# Nanobody variants against a Streptomyces DUF3846 protein

The target is a DUF3846 domain-containing protein from an unclassified Streptomyces.

Target sequence: MMPEAIAPWTPRESDTVELVPTGTAWDAVRSTDRFGRAVIDRLGSRCGAVIVDGSGAVLYWLVKPGSADKWMLPQYAVSIIGANAYVAVPSVRFVSGPGLHWGIAPTPLRCLTDTELLFAAIEAETERAYGPRS

Starting nanobody, numbered sequentially along the chain: EVQLVESGGGLVQPGRSLTLSCAASGFTSRMSLVGWYRQAPGKQRELVAAILGTEIIYADSVKGRFTISRDNAKNSIYLQMNSLRPEDTALYYCAASRDGPVLEYWGQGTQVTVSS

All structures and binding effects described here are predicted by computation, not measured.

## 1. L103D

Q: What does L103D, in the binder's CDR3, do?

A: It is predicted to bind worse, so the starting design remains the parent sequence. L103 rests against target Y86, and their backbones share a hydrogen bond. With aspartate, the model cannot place the binder reliably. Losing a nonpolar contact with the tyrosine ring is a plausible cause.

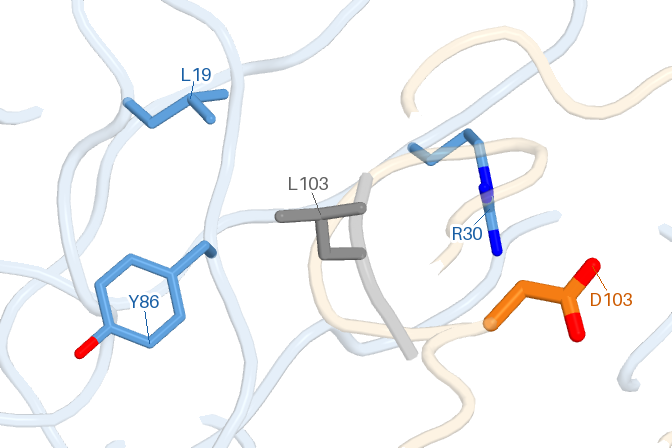
L103D laid onto the earlier design's pose, with the old side chain gray, the new one orange and target L19, R30 and Y86 blue. Dashes in these pictures mark polar contacts in a single prediction; the text follows the consensus of the predictions, so the two can differ.

## 2. P101A

Q: How does P101A, also in CDR3, fare?

A: Predicted binding is improved, and A101 enters the parent sequence. Proline lies against target D53, Y60, A88 and L100. Alanine gives up that packing but keeps the backbone hydrogen bond with A88 and adds one from its own backbone to Y60. Unlike proline, alanine has a backbone NH to donate, which may explain the gain.

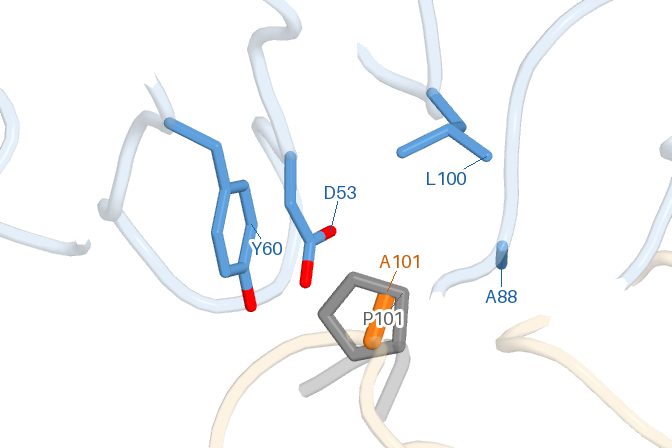
P101A with target D53, Y60, A88 and L100.

## 3. A50I

Q: What follows from A50I in CDR2?

A: The variant underperforms in silico and is set aside. A50 only grazes target L19, and isoleucine leaves the binder's placement uncertain. There may be too little room here for a larger side chain.

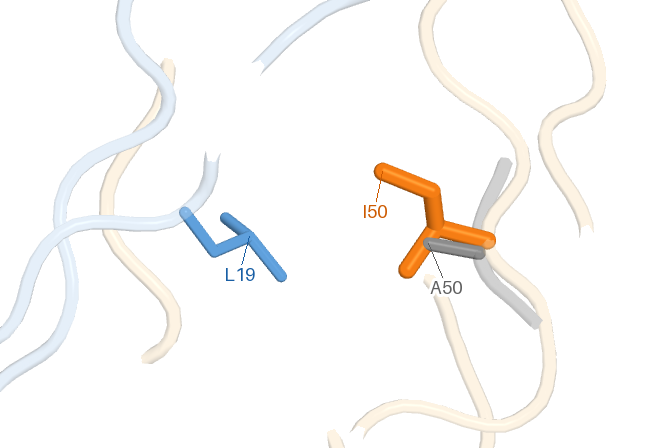
A50I beside target L19.

## 4. G53Y

Q: What happens with G53Y in CDR2?

A: It is predicted to bind far better and is carried forward. Glycine makes no lasting contact with the target. The binder's new Y53 lies against target D53 and S55 and hydrogen-bonds to D53 and the backbone of G56. A broad ring with a polar tip seems well suited to this polar patch.

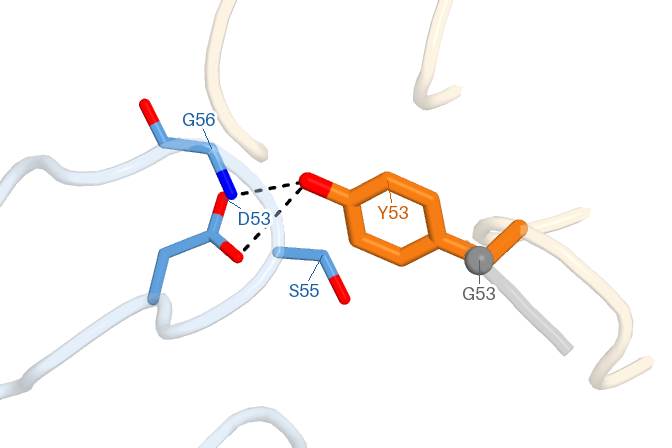
G53Y with target D53, S55 and G56.

## 5. A101P

Q: With Y53 in the binder, what does restoring proline through A101P do?

A: Predicted binding is greatly reduced, so A101 stays. Proline regains its packing on target D53, Y60, A88 and L100, and binder V102 picks up target I81. However, the backbone hydrogen bond to target Y60 disappears, as does the bond from binder Y53 to target G56. These bonds appear to matter more than the added packing.

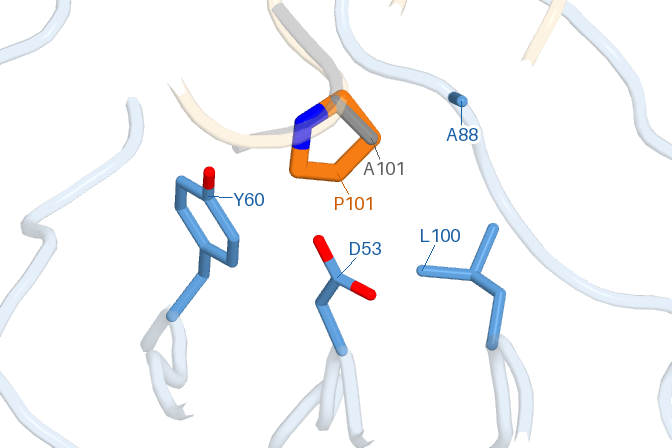
A101P with target D53, Y60, A88 and L100.

## 6. D99G

Q: How does D99G in CDR3 compare with the parent sequence?

A: Predicted binding is essentially unchanged, and the substitution is not kept. D99 hydrogen-bonds to target R30 through its backbone, whereas glycine only brushes R30. This suggests that the acidic side chain contributes little, despite the positive charge nearby.

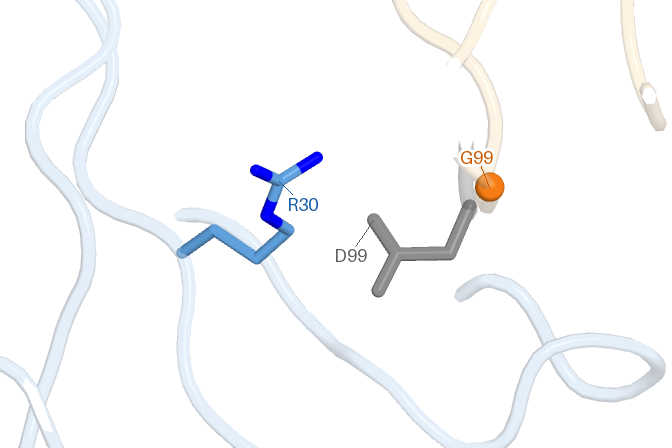
D99G beside target R30.

## 7. Y53L

Q: What is the effect of Y53L in CDR2?

A: By the model, this variant is far less likely to bind, and Y53 is retained. Leucine only skims target D53, S55 and G99, and its side chain cannot form tyrosine's hydrogen bonds. CDR3 contacts shift too: binder A101 gains packing on target A88, binder V102 trades target V87 for I81, and binder D99 loses its bond to target R30. Nonpolar bulk alone seems a poor match for this patch.

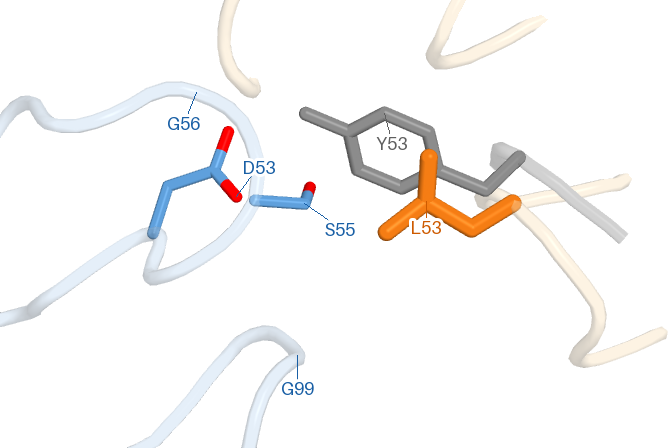
Y53L with target D53, S55, G56 and G99.

## 8. V102W

Q: What comes of V102W in CDR3?

A: It is predicted to bind far worse and is dropped. Valine sits against target Y60 and V87. Tryptophan keeps both and also reaches target I81 and A85, but the salt bridge between binder E104 and target R30 is lost. The large ring may disturb its neighbours more than its new contacts can repay.

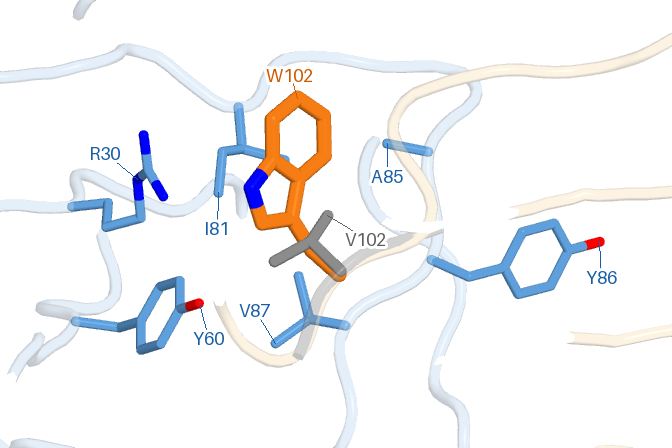
V102W with target R30, Y60, I81, A85, Y86 and V87.

## 9. V102I

Q: How does V102I fare at the same position?

A: Predicted binding is reduced, so valine remains. Isoleucine keeps target Y60 and V87 and adds R30 and I81. The contacts do not explain the decline, though the results for both larger residues suggest a site sized for valine.

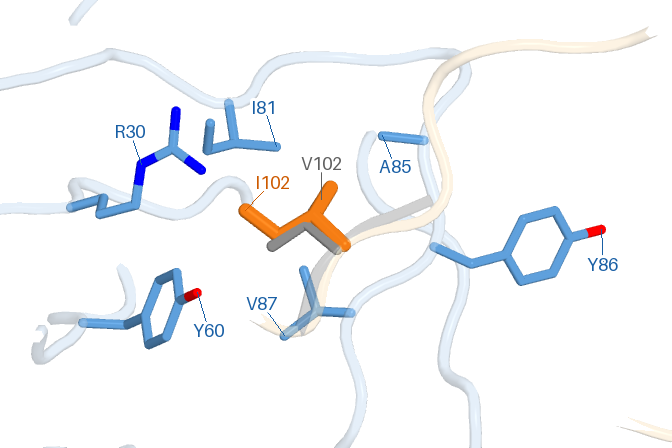
V102I with target R30, Y60, I81, A85, Y86 and V87.

## 10. L103W

Q: What does L103W do in CDR3?

A: It underperforms by a wide margin in silico, leaving the parent sequence as it is. Leucine meets target Y86 through both backbone and side chain, while the tryptophan variant yields no dependable structure of the complex. As aspartate also fares poorly here, shape may matter along with nonpolar character.

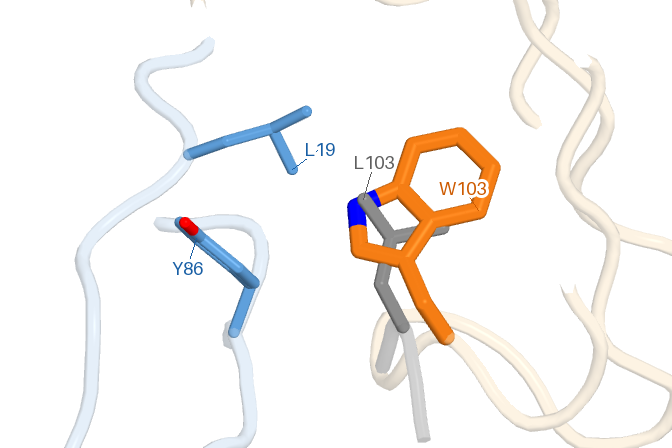
L103W with target L19 and Y86.

## 11. D99L

Q: What happens with D99L in CDR3?

A: The variant outperforms the parent sequence in silico and replaces it. Leucine preserves the backbone hydrogen bond to target R30 and adds packing against R30 and V58. Arginine has a hydrocarbon stretch below its charged tip, and together with valine this probably offers leucine a nonpolar surface.

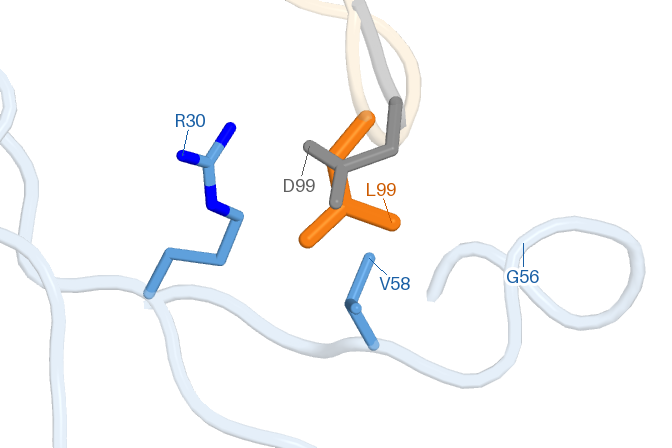
D99L with target R30, G56 and V58.

## 12. A50L

Q: What is the effect of A50L in CDR2?

A: Predicted binding is sharply reduced, and A50 stays. Leucine makes fuller contact with target L19 than alanine does, but binder L33 loses its own contact with L19, and binder L99 no longer packs against target R30. As with isoleucine, crowding is a likely cause.

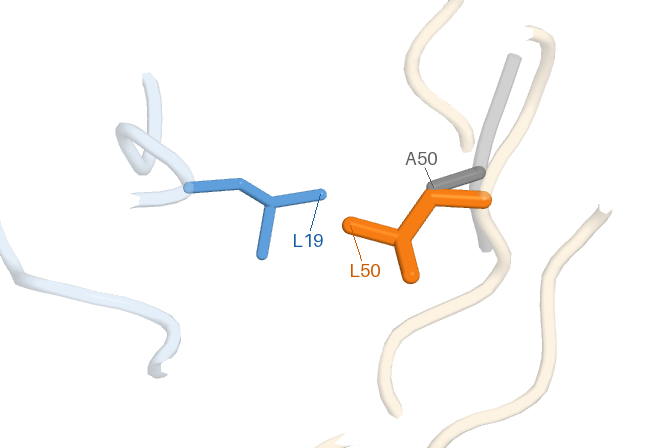
A50L beside target L19.

## 13. Y53N

Q: How does Y53N in CDR2 compare?

A: It is predicted to bind worse and is not adopted. Tyrosine engages target D53, S55 and G56, while asparagine holds no consistent contact. Its amide can form hydrogen bonds, but the side chain is probably too short to reach these partners.

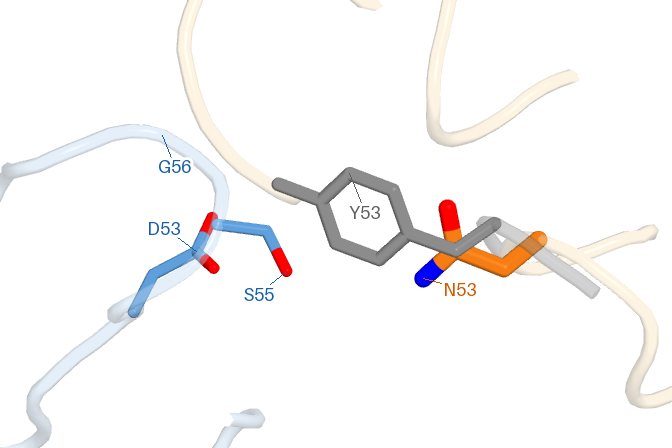
Y53N with target D53, S55 and G56.

## 14. L103F

Q: What follows from L103F in CDR3?

A: The model makes this variant much less likely to bind, so L103 is kept. Phenylalanine retains the backbone bond with target Y86 but packs against target L19 instead. Binder I57, A101 and V102 gain packing on target L19, A88 and I81, respectively, and binder R98 is no longer near the like charge of target R30. Against that, binder L99 loses its packing on R30, and binder W106 loses a hydrogen bond to the backbone of target N84. The ring seems to push the interface into a less favorable arrangement.

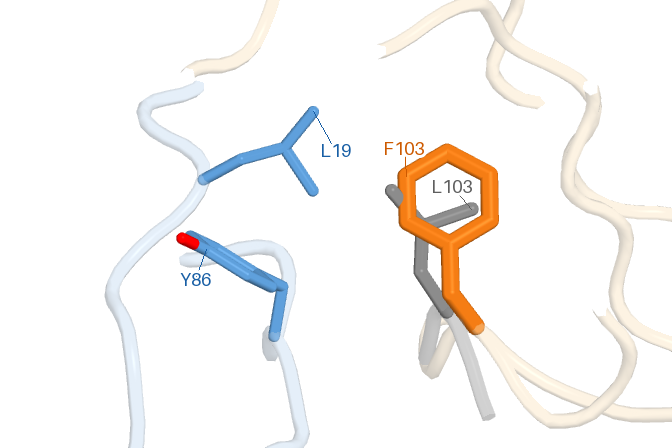
L103F with target L19 and Y86.

## 15. Y53Q

Q: What does Y53Q do in CDR2?

A: Predicted binding is reduced, and tyrosine remains. Glutamine makes only glancing contact with target S55 and lacks the bonds to target D53 and G56. Binder R98 no longer lies close to target R30, but any relief of repulsion apparently does not make up for the missing ring and hydroxyl.

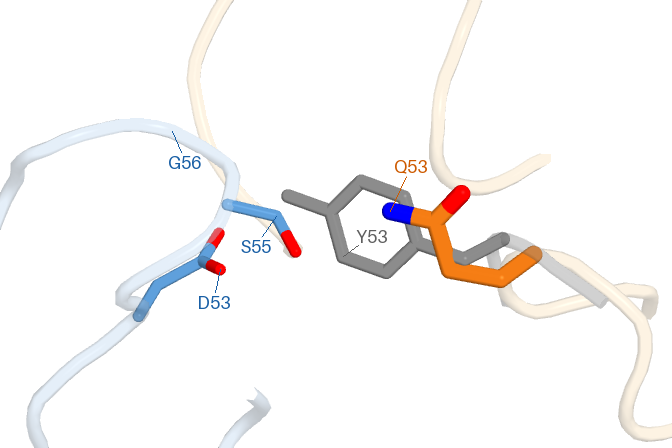
Y53Q with target D53, S55 and G56.

## 16. I57F

Q: How does I57F in CDR2 fare?

A: It is predicted to bind far worse, and the parent sequence stands. Both side chains lie against target V17. With phenylalanine, binder V102 gains target I81, but binder E55 loses its packing on V17 and binder W106 loses its bond to target N84. Changes this widespread suggest that the ring alters how the binder sits.

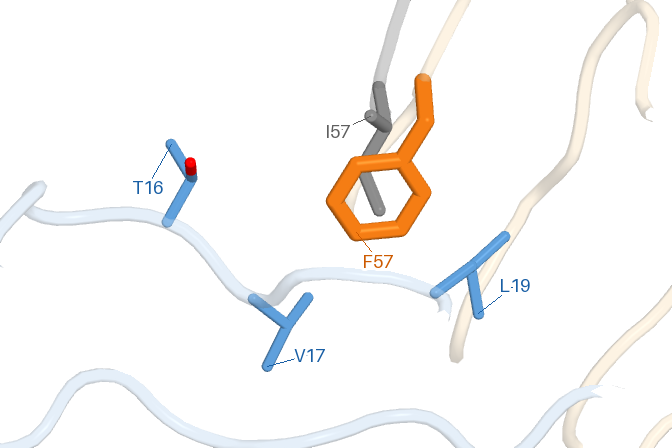
I57F with target T16, V17 and L19.

## The best design and what the predictions favor

The best design carries G53Y/D99L/P101A. It is predicted to bind far better than the starting nanobody, and its interface is modelled with confidence.

Final sequence: EVQLVESGGGLVQPGRSLTLSCAASGFTSRMSLVGWYRQAPGKQRELVAAILYTEIIYADSVKGRFTISRDNAKNSIYLQMNSLRPEDTALYYCAASRLGAVLEYWGQGTQVTVSS

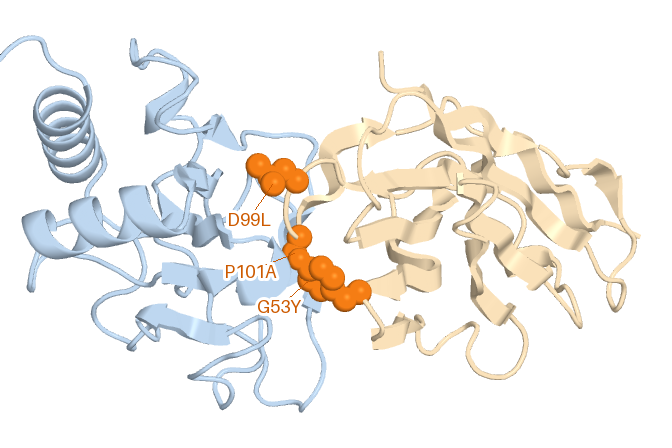
The whole final complex, with the target pale blue, the binder pale orange and the side chains that differ from the start as orange spheres.

In CDR3, the predictions favor backbone pairing with a target strand, binder A101 with target A88 and binder L103 with target Y86. Alanine is preferred to proline at binder position 101, probably because its backbone can also bond to target Y60. Aliphatic side chains suit the neighbouring positions: leucine at 99 against target R30 and V58, valine at 102 against Y60 and V87, and leucine at 103 against Y86.

In CDR2, they favor tyrosine at 53, which combines packing with hydrogen bonds at target D53, S55 and G56. They also favor a small alanine at 50 near target L19 and isoleucine at 57 against target V17.

Other binder residues contribute to the modelled interface but are not varied here. L33 and L47 meet target L19, L52 and E55 meet target V17, Y37 and W106 meet target Y86, and E104 forms a salt bridge with target R30.

The predictions argue against extra bulk at binder positions 50, 57 and 102, aspartate or large aromatic rings at 103, and glycine, leucine or amide side chains at 53. Added packing tends to be unfavorable when it costs existing hydrogen bonds, the salt bridge or a neighbour's contact.